Q: The target is a CpXC domain-containing protein from a Chloroflexota bacterium: MRRESTRVVCGFGHQFETSVYRSANVTRAPELRQAIVSGQFNLTICPVCANESYADVPFLYHDTETSLRVWVYPDRNRHAREEILAKIRRAAVIVNTVLPTDRSGPELIFGLDELRDLIA

The starting design is an 89-residue minibinder: SDIVDELFIIIQLLVPFFGENKGNKKGMKKVIKALKAFLDFLEKILEKELKKAKGKGKKEEEKKVERELERVYDMKEIAAELEKEAKKQ

Co-folded model of the target and the binder:
Amino acid sequence: MRRESTRVVCGFGHQFETSVYRSANVTRAPELRQAIVSGQFNLTICPVCANESYADVPFLYHDTETSLRVWVYPDRNRHAREEILAKIRRAAVIVNTVLPTDRSGPELIFGLDELRDLIA
Amino acid sequence: SDIVDELFIIIQLLVPFFGENKGNKKGMKKVIKALKAFLDFLEKILEKELKKAKGKGKKEEEKKVERELERVYDMKEIAAELEKEAKKQ
């Protein structure tokens, strides 16, 4: 699975670059499903203070076995749910002209706790 | 920005299906070609905005535009890989 560079700020204010998954296709990479369940997904370690934390960035969870395609956004973005959902739905209109439209589950959830509950 | 956010969502929705799949392969090739062209256009616009911010000494605006450019570059890399995958078909 492809990782992307992003800049994060740790709990003590240190900025550093790290690699994160912006897409988790757990059918092709079942280890990512296990990482999500075990709390290891997109986990970062601050190079200054060694603090461990989740890199809280938007990502797509995809499982073709269950036709699940779920956007996982940071919990801090919950107040913008309708705005984010509108963007997701506009993008889906374009993509649905070229992709299978059969899907299950929610379009958008917030935080890894909701994702773990969904895939448990 | 909203435009960059929507492009990101489109590209990530396409990623799982390239090289695999059940979609309309001809349509997917057209979409990725259009996305590449639009990303090139956005890059040029953002490069001009960056020069303007640097010339005016607006450091916070400069950082904001640099972050948007980084997102555009990441998407161009993904689009190039998707195009490569599509040509294998």

How does it sit?

A: Mostly on its first helix. Binder D2, D5 and E6 pair with target K87 and R90, while F8, I9, I10, L13, L14 and F17 cover a largely nonpolar surface that includes target W71, A91, V95 and L99. The structures are computed, and every outcome reflects a prediction model's assessment of the interface, not a measurement.

Q: What do the binder mutations L13I and E81Y do?

A: L13 rests on target L60 and V95, and E81 forms a salt bridge with target R2. The variant ranks about the same and is dropped. I13 adds target W71 and Y81 lies against R2, so packing may offset the lost bridge.

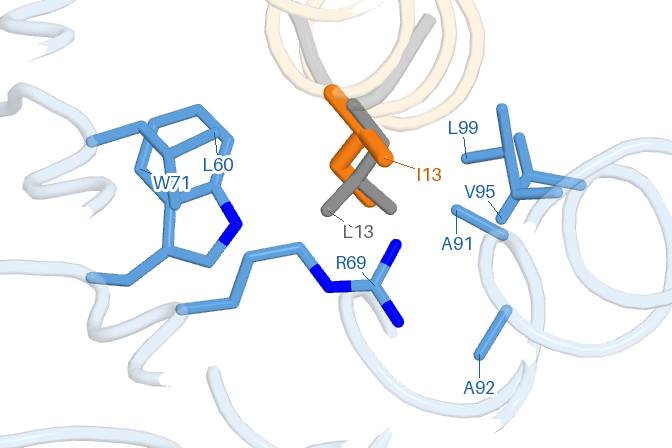
L13I near target L60, W71 and V95, with the old side chain gray, the new one orange and target residues blue. These views use one predicted model apiece and draw its polar contacts as dashes; the discussion ignores those that don't recur across predictions.

Q: And L14I with E20D?

A: L14 touches target V95 and L99, and E20 touches target R28. The pair is computed to be neutral, so the start stands. I14 keeps both partners, while the shorter D20 hardly reaches R28.

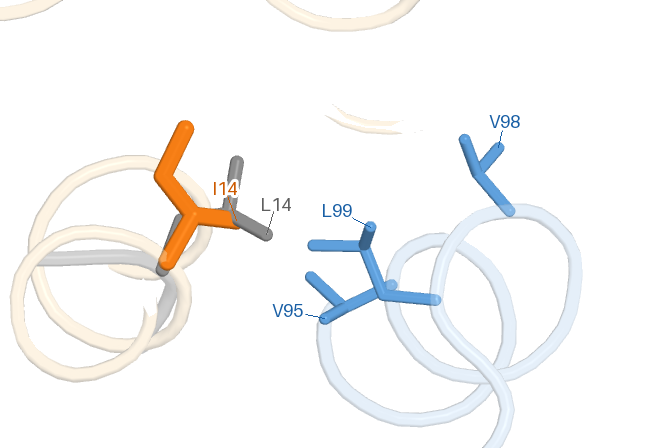
L14I beside target V95, V98 and L99.

Q: What about L13Q?

A: This replaces the leucine lying on target L60 and V95. It ranks better and becomes the running best. Q13 hydrogen-bonds to target W71 and packs against it and target P106. That bond, which neither leucine nor isoleucine can offer, probably explains the gain.

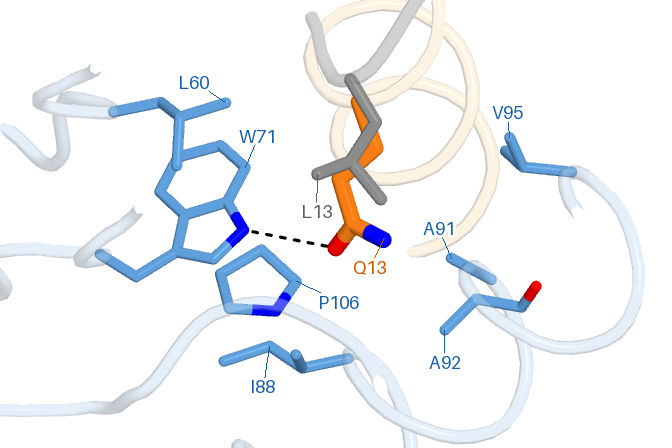
L13Q among target L60, W71, V95 and P106.

Q: How do D5K and E81K fare?

A: D5 pairs with target K87, and E81 with target R2. The double reversal is computed to be strongly unfavorable. K5 has no lasting contact, K81 puts a positive charge beside R2, and binder E77 loses its own bridge to R2. Repulsion is a likely cause, though neither mutation is isolated.

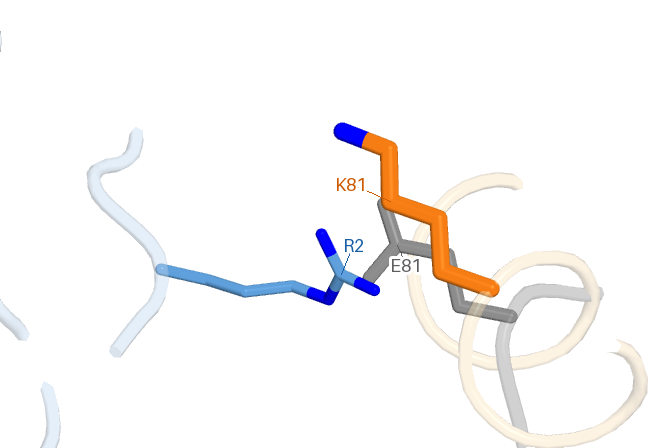
E81K next to target R2.

Q: What of Q13D with P16Y?

A: Q13 bonds to target W71, and P16 sits on target L60 and H62. This variant ranks far worse. D13 forms a salt bridge with target R69 instead, while Y16 leaves L60 and hydrogen-bonds to target R103. The new polar contacts may not repay the loss at W71, but either mutation could be responsible.

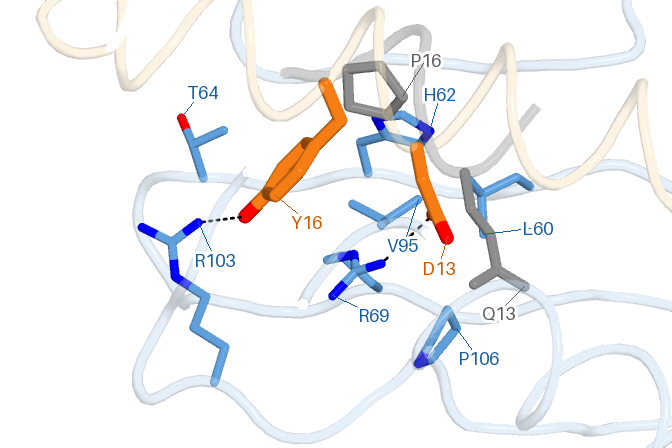
Q13D and P16Y near target L60, H62, R69 and R103.

Q: And F17W with V31W?

A: F17 lies against target V95, L99 and T101, and V31, on the second helix, against target V98. Together the mutations rank far worse. Both tryptophans keep those partners, with W17 adding target R103 and W31 target I94. The contacts don't explain the drop, though the rings may be too bulky.

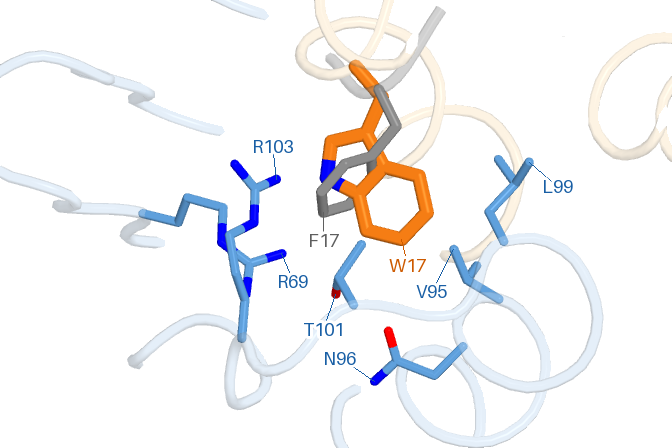
F17W beside target V95, L99, T101 and R103.

Q: What happens with E6D and P16N?

A: E6 pairs with target R90, and P16 touches target L60 and H62. The change is computed to be unfavorable. D6 keeps its bridge and N16 adds a hydrogen bond to H62, but binder Q13 stops packing against target W71, which may be the cost.

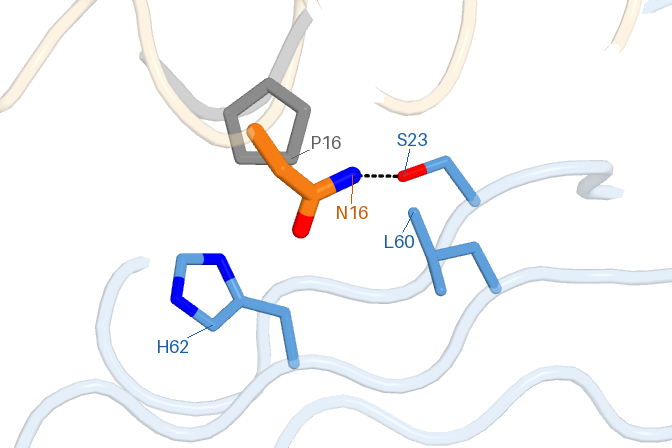
P16N near target S23, L60 and H62.

Q: How about F8V with E77K?

A: F8 leans on target R22 and W71, and E77 pairs with target R2. The variant ranks worse. Neither replacement holds a contact, presumably because valine is too short and lysine has the same charge as arginine. Either loss could matter.

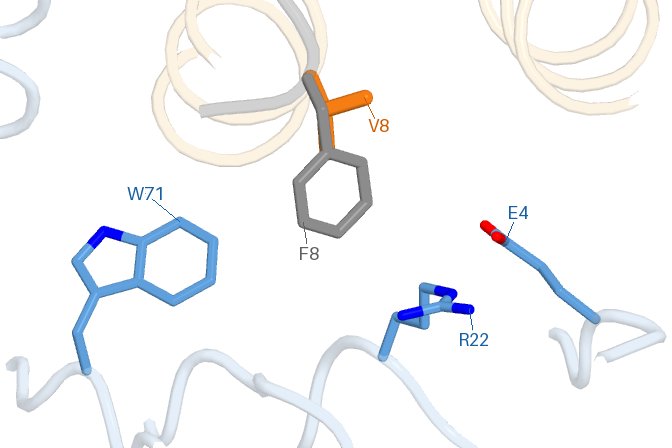
F8V near target E4, R22 and W71.

Q: And G19F with N24A?

A: G19 has no regular partner, while N24, in a loop, bonds to the backbone of target V98 and touches target L99. The ranking hardly moves, and neither mutation is kept. F19 meets target R28, perhaps balancing the hydrogen bond that A24 gives up.

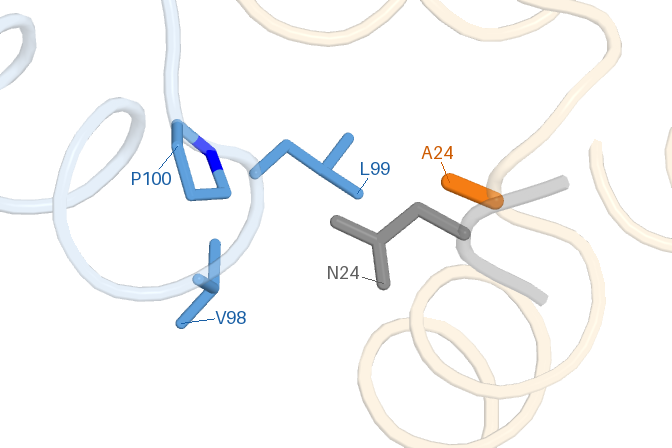
N24A beside target V98, L99 and P100.

Q: What does P16Y do alone?

A: It replaces the proline on target L60 and H62, and ranks worse. Y16 touches target H62 and R69 and bonds to target R103, but leaves L60, while binder Q13 loses its packing on target W71. In this position the ring may unsettle its neighbors. The drop is smaller than with Q13D included, suggesting that the aspartate carries its own cost.

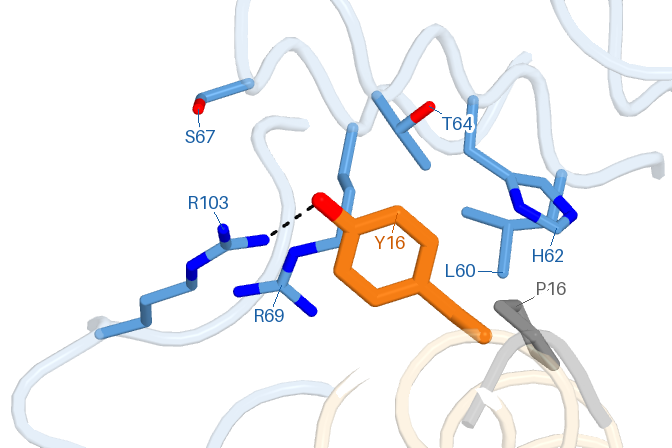
P16Y among target L60, H62, R69 and R103.

Q: What about D74I?

A: D74, on the third helix, sits near the similarly charged target E4. The mutation is computed to be neutral and is dropped. I74 only grazes target E4 and S5, so the repulsion it removes is probably minor.

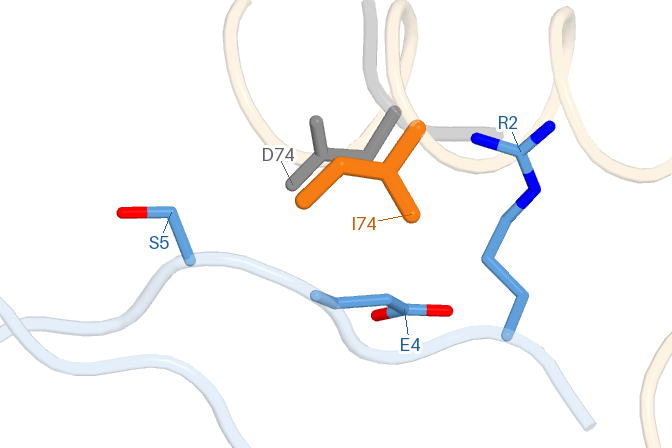
D74I near target R2, E4 and S5.

Q: And G19D with E70R?

A: Neither G19 nor E70 consistently touches the target. The pair is computed to be favorable and joins L13Q in the running best. D19 hydrogen-bonds to target N25 and forms a salt bridge with target R28, neither of which phenylalanine can do. R70 finds no partner, so D19 is the likelier contributor, although no variant separates them.

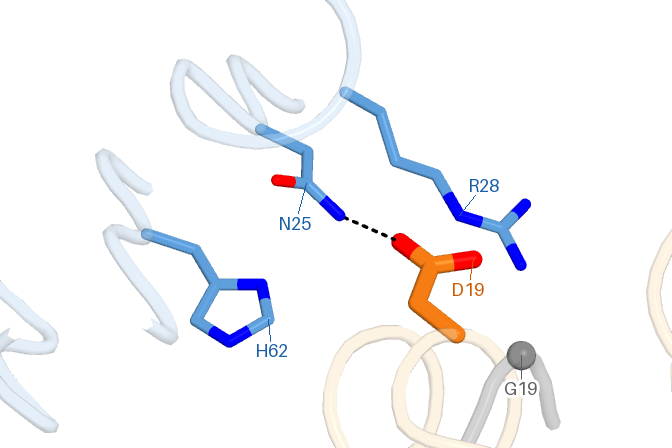
G19D beside target N25, R28 and H62.

Q: What does K63L do?

A: K63, on the third helix, has no stable contact with the target. The variant ranks level with the running best and is set aside. L63 makes no contact either, which probably explains the indifference.

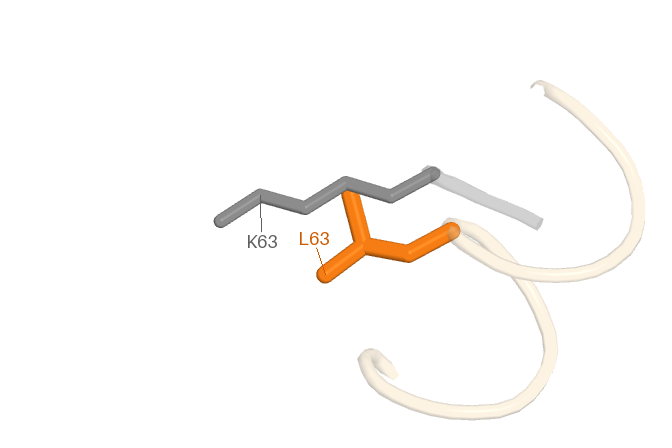
K63L, with no target residue close enough to draw.

Q: How do E6Y and I78F fare?

A: E6 now touches target K87 as well as pairing with target R90, and I78 only brushes target R2 and E4. This variant ranks worse. Y6 hydrogen-bonds to R90 and touches target A91, while F78 rests on R2. Trading a charge pair for a neutral bond may be the cost, though I78F could contribute.

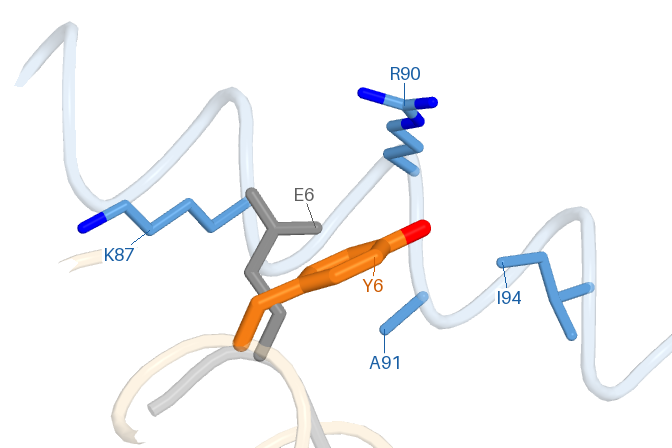
E6Y near target K87, R90 and A91.

Q: And P16A with V31I?

A: P16 now contacts target L60, H62 and R69, and V31 contacts target V98. The ranking is essentially unchanged, so both original residues stay. A16 keeps only H62 and I31 adds target V95, so small packing changes may cancel.

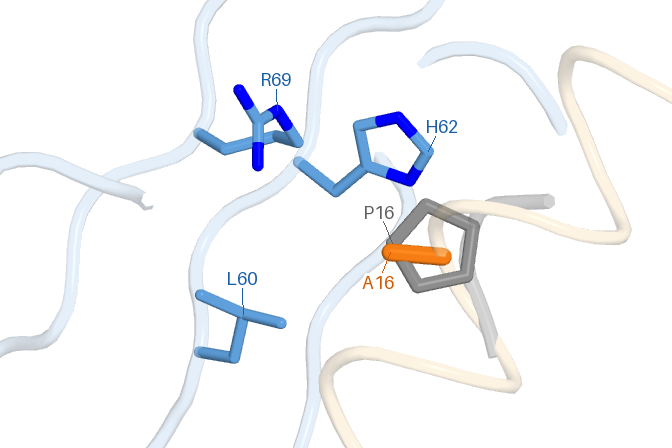
P16A beside target L60, H62 and R69.

Q: What of F8L with E20Q?

A: F8 lies on target R22 and W71, while E20 now touches target T64 and pairs with target R103. The combination is computed to be strongly unfavorable. L8 scarcely reaches R22, and Q20 exchanges the salt bridge for a hydrogen bond to target H62. Losing the ring, the charge or both could account for it.

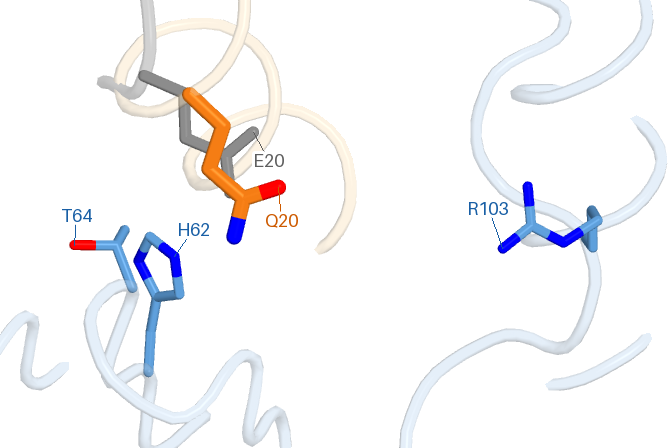
E20Q near target H62, T64 and R103.

Q: And P16Y with I78Q?

A: P16 sits on target L60, H62 and R69, and I78 skims target R2 and E4. The variant ranks better and becomes the running best. Y16 keeps all three partners and adds target P106, while Q78 only grazes R2. Binder Q12 gains hydrogen bonds to target S23 and the backbone of target R22, though binder F8 loses its packing. Unlike in the earlier tyrosine variants, Y16 stays on L60, which may matter. The difference could come from I78Q or from the G19D and E70R background.

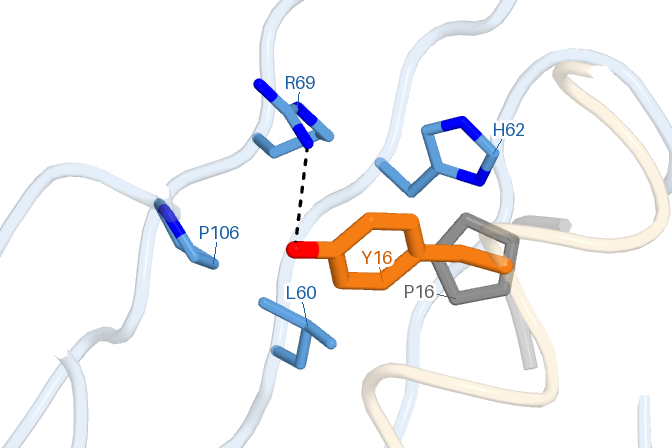
P16Y among target L60, H62, R69 and P106.

Q: Which design is best overall?

A: The one carrying L13Q, P16Y, G19D, E70R and I78Q, which ranks far better than the start and has a confidently predicted interface: SDIVDELFIIIQQLVYFFDENKGNKKGMKKVIKALKAFLDFLEKILEKELKKAKGKGKKEEEKKVERELRRVYDMKEQAAELEKEAKKQ

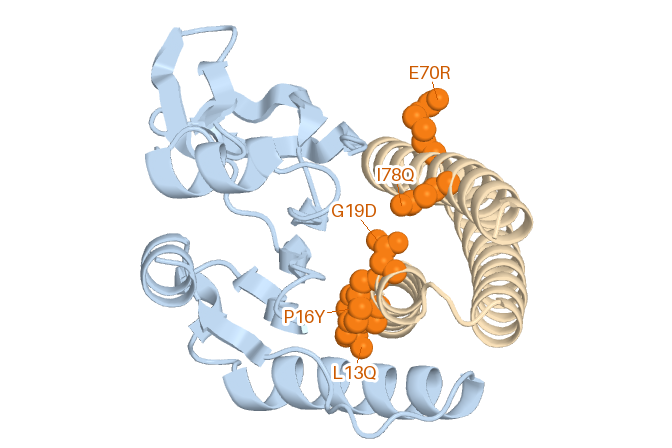
The final complex, with the target pale blue, the binder pale orange and side chains that differ from the start as orange spheres.

Q: So what does this target want from a binder?

A: The predictions favor a first helix with nonpolar I9, I10, L14 and F17 against target W71 and the stretch from target A91 to L99. Within that face they favor glutamine at binder position 13, bonding to W71, alongside the hydrogen-bonding Q12. Position 16 depends on context: tyrosine is favored only in the variant where it stays on target L60.

Around this core, they favor acidic side chains facing the target's basic ones: binder D2 and D5 toward K87, E6 toward R90, D19 toward R28, E20 toward R103, and E77 and E81 toward R2. They generally disfavor reversing those charges, neutralizing positions 6 or 20, shrinking F8, and placing aspartate at 13 or tryptophans at 17 and 31, although these warnings all rest on paired mutations.